The target is a CRM domain-containing protein from Bacillota; CRM domains are known as RNA-binding modules. The binder is an antibody Fv, made of a heavy chain (H:) and a light chain (L:), each numbered sequentially along the chain shown. Residues without a prefix belong to the target.

Target sequence: MLTGKQRSYLKGLAQKIEPTVYIGKADLTENIIRSIDENLTANELVKGQIQEGSLLDPTEVCSELAEMLHAEFVAAIGRRFVLYRRARNPKNVKIELPKAPHK

Starting Fv, heavy then light chain: VH: EVQLVESGGGLVQPGGSLRLSCAASGFSTKAGFMHWVRQAPGKGLEWVAGILIGFSITYYADSVKGRFTISADTSKNTAYLQMNSLRAEDTAVYYCARSRAPPDDDETYWGQGTLVTVSS VL: DIQMTQSPSSLSASVGDRVTITCRASQDIGRYLAWYQQKPGKAPKLLISWASSLQSGVPSRFSGSGSGTDFTLTISSLQPEDFATYYCQQHNAYPYTFGQGTKVEIK

Predicted complex (target, then binder):
């Protein structure tokens, strides 16, 4: 869904924010999944971190969360991951992605 | 029309094993939560185990840790509860329950229950 | 573990009465509390999720309120079909836990 240009733009934005979601094995409840969904709805871009001592793989977690939450996988580097989901309500859109130049 | 159907209950001696199945129809079990909840005769509800499908991450009540194993087979749209080292206090009706993750939050669905009796 | 304490354990009421059931969590669970109805011989039925969200197909005489540690289920005008046992459940943290149940009997 995201173009390479759009993905690079989102990675750049994500470098400027701190993680707001921390995930260990014990933290993957309906509660934490809902919290991520609400963060995506409010901010469109969410950075999370897999806590030390967890056996969870950040790329697998990010990929599964993206599919589950209908979000875009932006990046997974070290213990951190980044998800993006455009707000449905145009009034809540906070991030303008670079447009595809053709068409 | 979502349906969950439990099976595999029966009579077993203390120390024995049973495997319960929860077959789903009307939706995919590839993502979301599946839980087992039991109810001893005349008693309240007790959450037993949960699995976050897709991640294959499992959680257990202290009363069953080390004895029970929850799993899912997405190709068969079915979740399982392997029960080992059964005790009399494990006697209960076992229900499976399924919910989807946000943003697809639907109602939580429950099966009809399957009776497990652990008795000499 | 988070303990859920329901009150009362049982009650008797007449058709048309307002019924209130309370549930207290041993620690802050935010709004991650569900209410279930169970009739004899049947699986539990979800009435209310997220403390106050009425499930599809549940009559509007049922309502839920509360956050943090104190929660209430209200039946505004009790009907004969409301004879059942009611359970609260927290799903804020594993292990998920239920209250002990409240049996509602119709006079």
């Amino acid at each position: 869904m995201l173009t390479g240009k759009q993905r690079s733009y989102l990675k750049g934005l994500a470098q400027k924010i701190e993680p707001t979601v921390y995930i260990g094995k014990a933290d993957l409840t309906e509660n934490i999944i809902r919290s991520i969904d609400e963060n995506l709805t409010a901010n469109e871009l969410v950075k999370g971190q897999i806590q030390e001592g967890s056996l969870l793989d950040p790329t697998e977690v990010c990929s599964e969360l993206a599919e589950m939450l209908h979000a875009e996988f932006v990046a997974a580097i070290g213990r951190r991951f980044v998800l993006y989901r455009r707000a449905r309500n145009p009034k809540n859109v906070k991030i303008e992605l670079p447009k595809a130049p053709h068409k | 029309e979502v349906q969950l159907v439990e099976s595999g209950g029966g009579l077993v001696q203390p120390g024995g094993s049973l495997r319960l199945s929860c077959a789903a129809s009307g939706f995919s079990t590839k993502a979301g939560f599946m839980h087992w909840v039991r109810q001893a005769p005349g008693k309240g509800l007790e959450w037993v185990a949960g699995i976050l499908i897709g991640f294959s991450i499992t959680y257990y009540a202290d009363s069953v840790k080390g004895r029970f194993t929850i799993s899912a087979d997405t190709s068969k749209n079915t979740a399982y509860l392997q029960m080992n080292s059964l005790r009399a206090e494990d006697t209960a009706v076992y229900y499976c329950a399924r919910s989807r993750a946000p943003p697809d939050d639907d109602e939580t669905y429950w099966g009809q229950g399957t009776l497990v009796t652990v008795s000499s | 573990d988070i303990q859920m304490t329901q009150s009362p354990s049982s009650l008797s009421a007449s058709v048309g009465d307002r019924v209130t059931i309370t549930c207290r969590a041993s620690q802050d669970i935010g709004r991650y509390l569900a209410w279930y109805q169970q009739k004899p011989g049947k699986a539990p039925k979800l009435l209310i999720s997220w403390a106050s969200s009425l499930q599809s197909g549940v009559p509007s005489r049922f309502s839920g309120s509360g956050s943090g540690t104190d929660f209430t289920l209200t039946i505004s005008s009790l009907q004969p079909e409301d004879f059942a046992t009611y359970y609260c459940q927290q799903h804020n943290a594993y292990p998920y836990t239920f209250g002990q149940g409240t049996k509602v009997e119709i006079k």

The structures and the binding effects described here are all computed; none has been measured.

In the starting model, the heavy chain covers most of the site. H:Phe33 rests against Thr29, Glu30 and Ile33, H:Phe55 lies along the helix bearing Val61, Glu64 and Met68, and H:Tyr59 reaches Lys25 and Ala26. The third heavy loop meets Arg34, Asp37, Leu69 and His70, with a salt bridge from H:Asp105 to Arg34. The light chain closes over Thr29, Glu30, Asn31 and Arg34, mainly with aromatic side chains.

The first candidate carries H:p.Gly54Glu + H:p.Ser99Arg. H:Gly54 only grazes Glu64, and H:Ser99 only grazes Glu30. The pair is predicted to be strongly deleterious, so the working design is kept. The model gives no trustworthy placement for either new side chain; a negative charge brought near Glu64 may contribute.

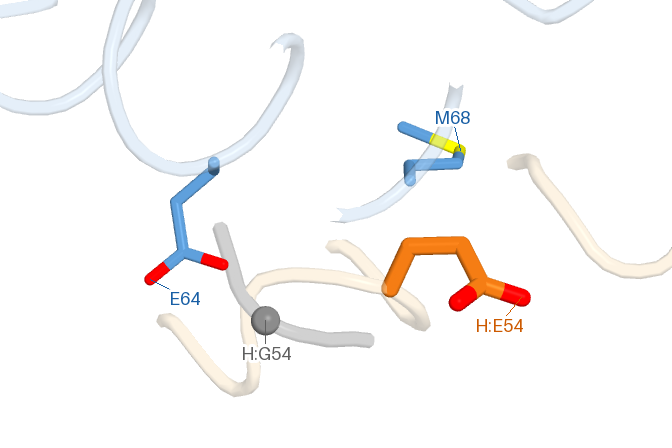
H:p.Gly54Glu near target Glu64 and Met68, with the old side chain in gray, the new one in orange and the target's residues in blue. The close-ups each come from a single predicted structure, whose polar contacts are dashed; the discussion ignores those that don't recur across predictions.

Next comes H:p.His35Tyr + L:p.Tyr32Arg. H:His35 hydrogen-bonds to Glu30, while L:Tyr32 hydrogen-bonds to Asn31 and lies against Asn31 and Arg34. The pair is expected to reduce affinity, and the working design stands. No reliable new contacts emerge, but an arginine set beside Arg34 plausibly meets charge repulsion.

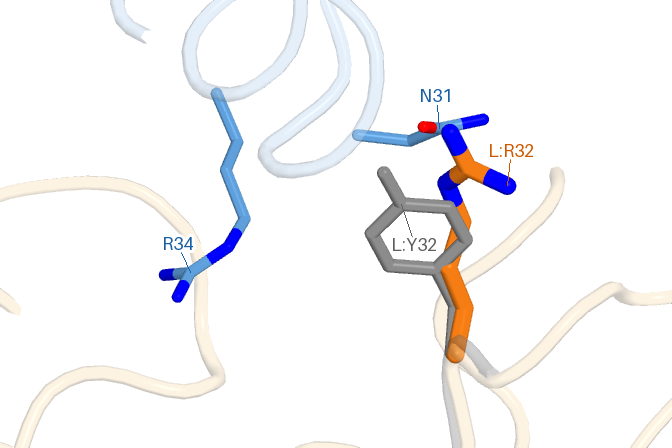
L:p.Tyr32Arg, laid onto the earlier pose, with target Asn31 and Arg34.

Another candidate combines H:p.Gly32Asp + H:p.Pro102Lys. H:Gly32 lightly touches Met68, and H:Pro102 sits against Arg34 and Asp37. Together the replacements are predicted to be harmful and are not carried forward. The new pose is too uncertain to interpret; lysine's positive charge near Arg34 is one possible cause.

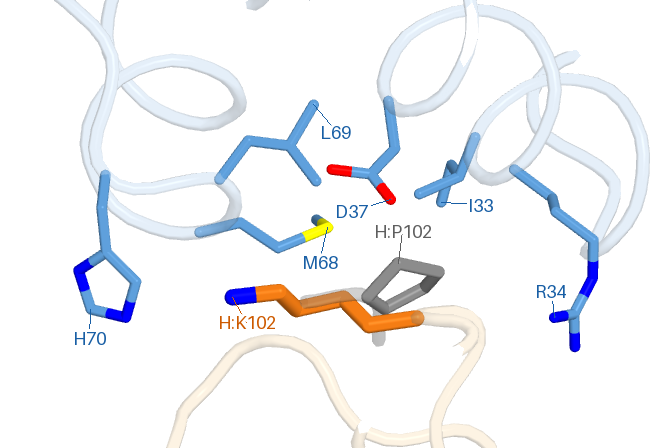
H:p.Pro102Lys with target Ile33, Arg34, Asp37, Met68, Leu69 and His70.

H:p.Leu52Asp + H:p.Tyr59Ser alters two positions in the second heavy loop. H:Leu52 contacts Leu28; H:Tyr59 covers Lys25 and Ala26 and hydrogen-bonds to the backbone of Lys25. Predicted binding is greatly reduced, so both original residues remain. With no dependable pose, the cause is inferred: a charge replaces a nonpolar contact, and serine is too small to cover what tyrosine covers.

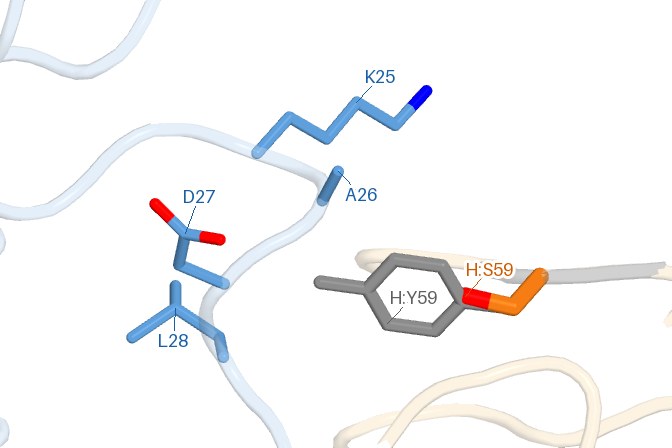
H:p.Tyr59Ser, laid onto the earlier pose, with target Lys25, Ala26, Asp27 and Leu28.

In H:p.Pro103Gly + L:p.Tyr94Glu, the heavy-chain proline starts out against Leu69 and His70, and the light-chain tyrosine against Thr29. The combination is expected to hurt badly, and the working design is unchanged. The new arrangement cannot be read with confidence, though both replacements remove nonpolar or aromatic surface.

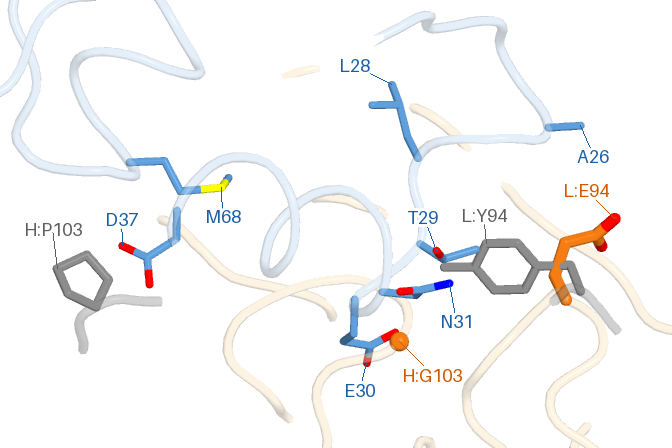
H:p.Pro103Gly and L:p.Tyr94Glu, laid onto the earlier pose, with target residues including Thr29, Glu30, Asn31 and Met68.

The next pair is H:p.Phe33His + H:p.Asp104Leu. H:Phe33 fills the space beside Thr29, Glu30 and Ile33, while H:Asp104 hydrogen-bonds to His70. The pair is predicted to be strongly deleterious and is set aside. The modelled contacts are unreliable; histidine is more polar than phenylalanine, and leucine's side chain cannot hydrogen-bond.

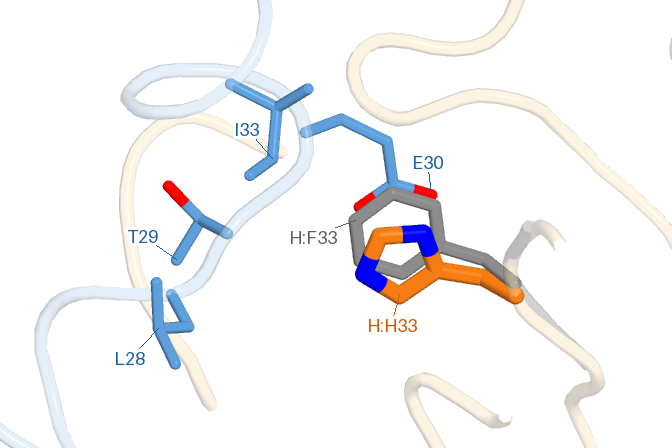
H:p.Phe33His, laid onto the earlier pose, with target Leu28, Thr29, Glu30 and Ile33.

H:p.Ala101Tyr + L:p.Asn92Leu changes a small residue touching Met68 and an asparagine hydrogen-bonded to Asn31. Predicted binding is reduced, and neither replacement is kept. No settled contacts replace the old ones. Tyrosine's bulk and leucine's lack of polarity are both plausible causes, which this pairing cannot separate.

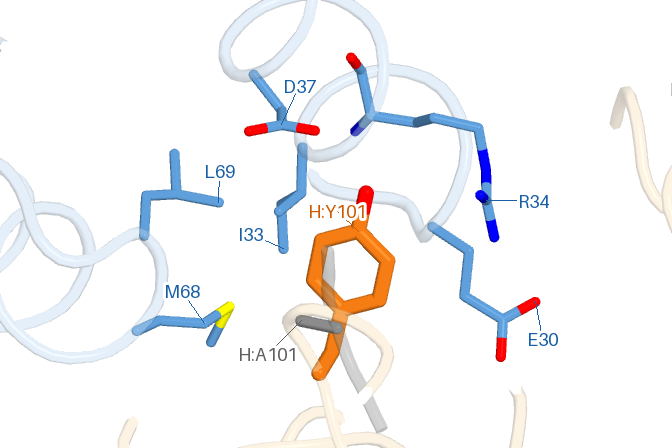
H:p.Ala101Tyr with target Glu30, Ile33, Arg34, Asp37, Met68 and Leu69.

L:p.His91Arg stands alone. L:His91 makes only light contact with Glu30 and Asn31. The replacement is predicted to be deleterious, and histidine stays. Opposite charges might seem to favor arginine near Glu30, yet the model finds no dependable pose. The contacts do not explain the loss, although arginine's greater size may matter.

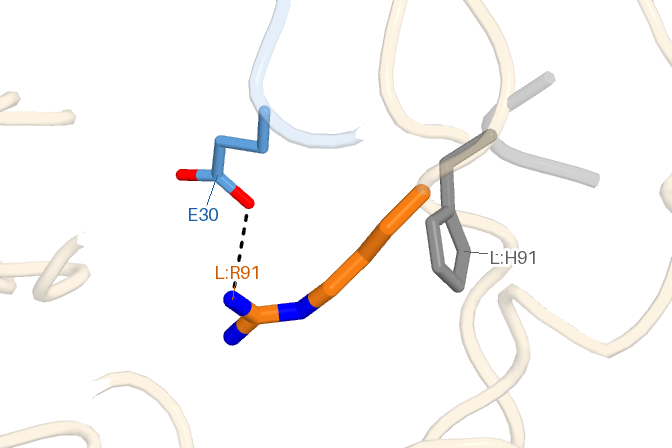
L:p.His91Arg with target Glu30.

H:p.Pro103Ile also tests one position by itself, where proline rests on Leu69 and His70. It is expected to reduce affinity greatly, so proline remains in the working design. The pose is again unsettled. Since isoleucine is also nonpolar, hydrophobic character alone does not appear to be enough here; side-chain shape may count too.

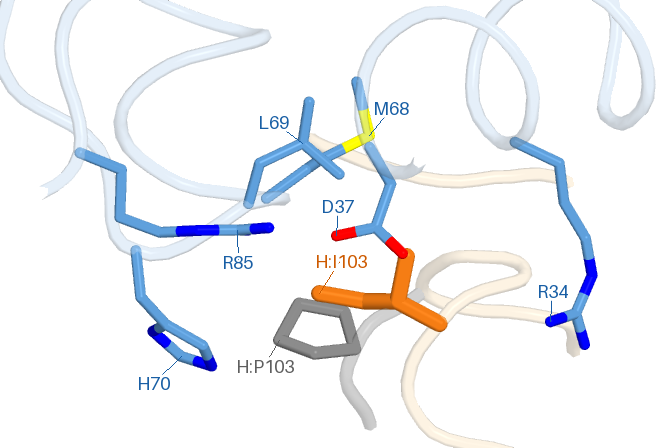
H:p.Pro103Ile with target residues including Arg34, Asp37, Met68, Leu69 and His70.

H:p.Asp104Gly + H:p.Asp105Phe replaces neighboring acids, the first hydrogen-bonded to His70 and the second salt-bridged to Arg34. The pair is predicted to be severely harmful and is rejected. No firm new contacts can be described. Loss of negative charge facing Arg34 offers a simple, though unisolated, explanation.

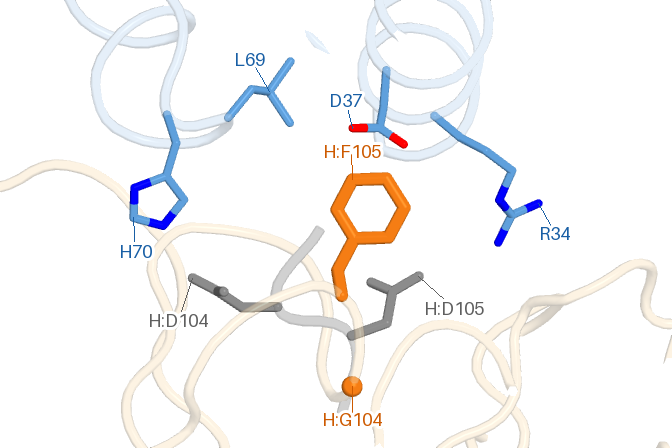
H:p.Asp104Gly and H:p.Asp105Phe with target Arg34, Asp37, Leu69 and His70.

With H:p.Phe33Tyr + H:p.Ser99Asp, the phenylalanine beside Thr29, Glu30 and Ile33 gains a hydroxyl, and the serine grazing Glu30 becomes an acid. Predicted binding is far weaker, so the working design persists. The binding pose is not resolved with confidence; repulsion between H:Asp99 and Glu30 is a likely contributor.

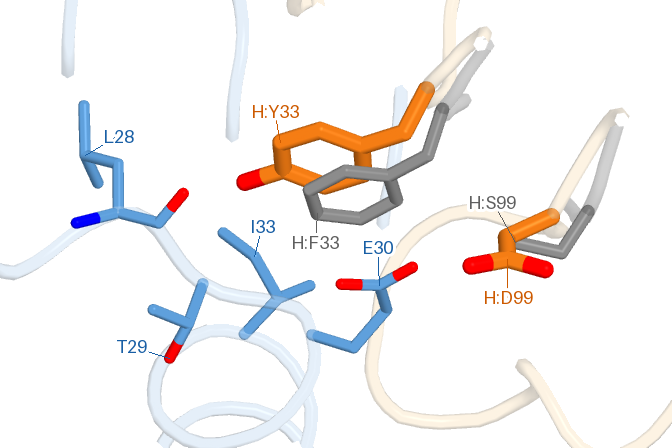
H:p.Phe33Tyr and H:p.Ser99Asp, laid onto the earlier pose, with target Leu28, Thr29, Glu30 and Ile33.

H:p.Pro102Val replaces the proline against Arg34 and Asp37. It is predicted to be neutral, and the working design keeps proline. H:Val102 makes only light contact with Ile33, Asp37, Met68 and Leu69. Elsewhere, H:Tyr59 shifts from Lys25 toward Asp27 and the backbone of Leu28, H:Phe55 gains Leu28, and H:Ile57 loses Lys25. These gains and losses may roughly cancel.

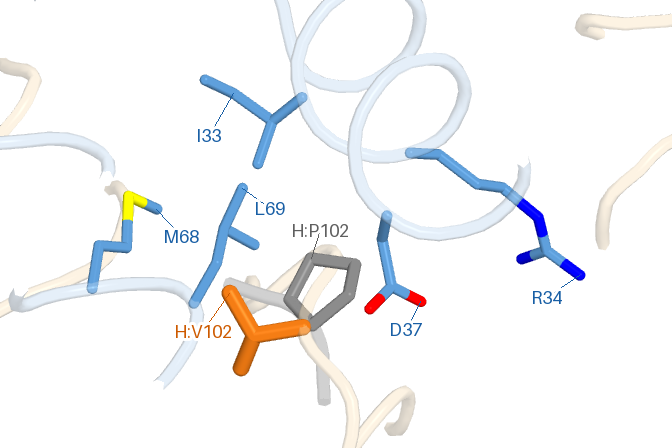
H:p.Pro102Val with target Ile33, Arg34, Asp37, Met68 and Leu69.

H:p.Ala31His + H:p.Leu52Phe enlarges two side chains, one grazing Met68 and the other resting on Leu28. The pair is predicted to be highly beneficial and becomes the working design. H:His31 hydrogen-bonds to Glu64 and covers Glu64, Glu67 and Met68; H:Phe52 spans Leu28, Glu64 and Met68. H:Ile57 loses Leu56, and L:Tyr96 loses its hydrogen bond to the backbone of Glu30. Added aromatic surface probably helps, but the two contributions are not separated.

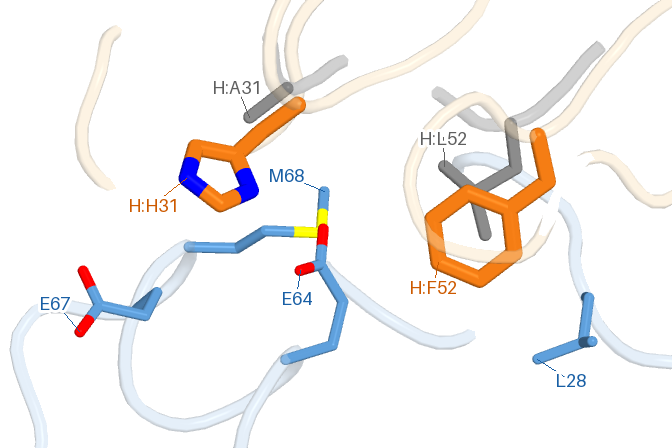
H:p.Ala31His and H:p.Leu52Phe with target Leu28, Glu64, Glu67 and Met68.

H:p.Thr29Asp lies where the working design has no steady target contact. It is predicted to be deleterious, so threonine is retained. Aspartate makes no steady contact either, while H:Ile57 regains Leu56 and H:Tyr59 gains Ala26. The contacts therefore do not explain the loss.

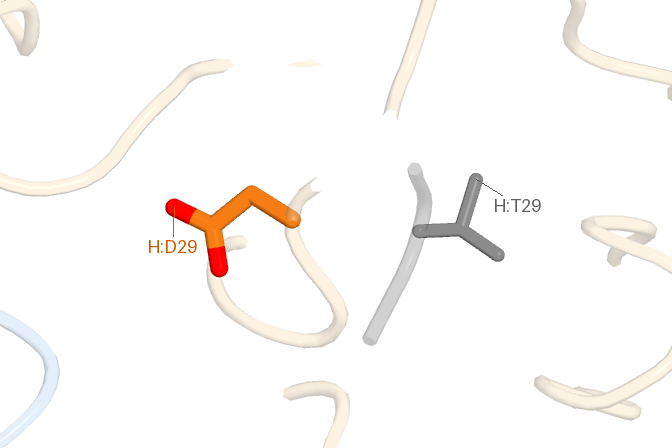
H:p.Thr29Asp, with the old binder laid onto the new pose and no target residue close enough to draw.

H:p.Phe55Leu + H:p.Pro103Leu changes a phenylalanine now lying on Glu60, Val61 and Glu64 and a proline resting on Leu69. The pair is expected to enhance affinity and is carried forward. H:Leu55 keeps the same three neighbors, H:Leu103 touches Leu69 and His70, and the backbone of H:Thr58 hydrogen-bonds to Lys25. Flexible nonpolar side chains may suit both places, but the benefit belongs to the pair.

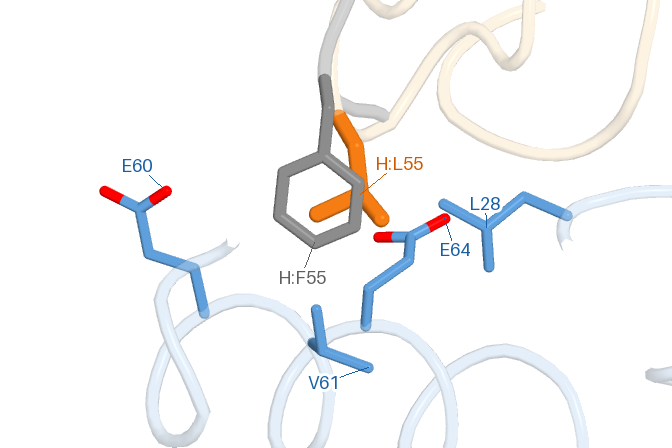
H:p.Phe55Leu with target Leu28, Glu60, Val61 and Glu64.

H:p.Pro102Thr returns to a position where proline now touches Ile33. Predicted binding is improved, and threonine enters the working design. H:Thr102 rests on Leu69, H:Arg100 hydrogen-bonds to the backbone of Met68, and H:Leu103 moves from Leu69 to Arg34 while its backbone hydrogen-bonds to Asp37. H:His31 no longer covers Glu64, and H:Ala101 leaves Ile33. The new polar contacts plausibly outweigh these losses.

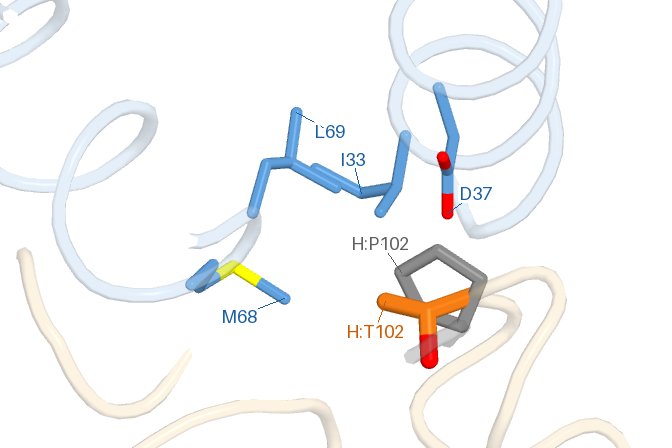
H:p.Pro102Thr with target Ile33, Asp37, Met68 and Leu69.

H:p.Ile57Leu exchanges similar nonpolar side chains where isoleucine touches Lys25, Leu28 and Leu56. It is predicted to be harmless but brings no gain, so isoleucine stays. H:Leu57 keeps Leu28 and Leu56 but loses Lys25, and L:Tyr94 loses Leu28. Similar size and hydrophobicity probably account for the small effect.

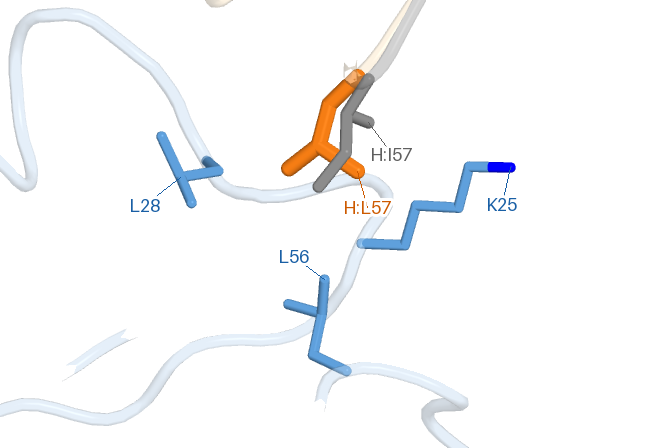
H:p.Ile57Leu with target Lys25, Leu28 and Leu56.

The best design overall therefore carries H:p.Ala31His + H:p.Leu52Phe + H:p.Phe55Leu + H:p.Pro102Thr + H:p.Pro103Leu, and its predicted binding is far better than the starting design's.

Best design, heavy then light chain: VH: EVQLVESGGGLVQPGGSLRLSCAASGFSTKHGFMHWVRQAPGKGLEWVAGIFIGLSITYYADSVKGRFTISADTSKNTAYLQMNSLRAEDTAVYYCARSRATLDDDETYWGQGTLVTVSS VL: DIQMTQSPSSLSASVGDRVTITCRASQDIGRYLAWYQQKPGKAPKLLISWASSLQSGVPSRFSGSGSGTDFTLTISSLQPEDFATYYCQQHNAYPYTFGQGTKVEIK

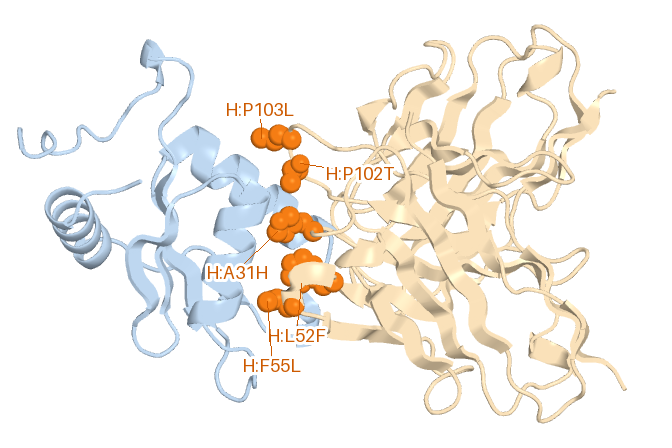
The whole final complex, with the target in pale blue, the binder in pale orange and the side chains that differ from the start as orange spheres.

For this target, the predictions favor a heavy chain with nonpolar and aromatic surface over Leu28, Ile33, Val61 and Met68. Phenylalanine serves at H:33 and H:52, leucine at H:55, and isoleucine or leucine at H:57. Histidine at H:31 adds a hydrogen bond to Glu64, and H:Tyr59 holds Lys25. Polar or charged replacements at H:33, H:52 and H:59 fare badly, though always in pairs.

In the third heavy loop, small residues suit H:99 and H:101, threonine suits H:102, and leucine works at H:103 alongside H:Leu55. Isoleucine at H:103 fails alone in the starting background. Acids near Arg34 also seem worth keeping; the final model places H:Asp106 in that salt bridge.

On the light chain, aromatic residues at L:32, L:50, L:94 and L:96 frame Thr29 through Arg34, and L:His91 is best left alone. The predictions advise against extra negative charge near Glu30 and Glu64 or positive charge near Arg34, although the paired trials leave the individual effects uncertain.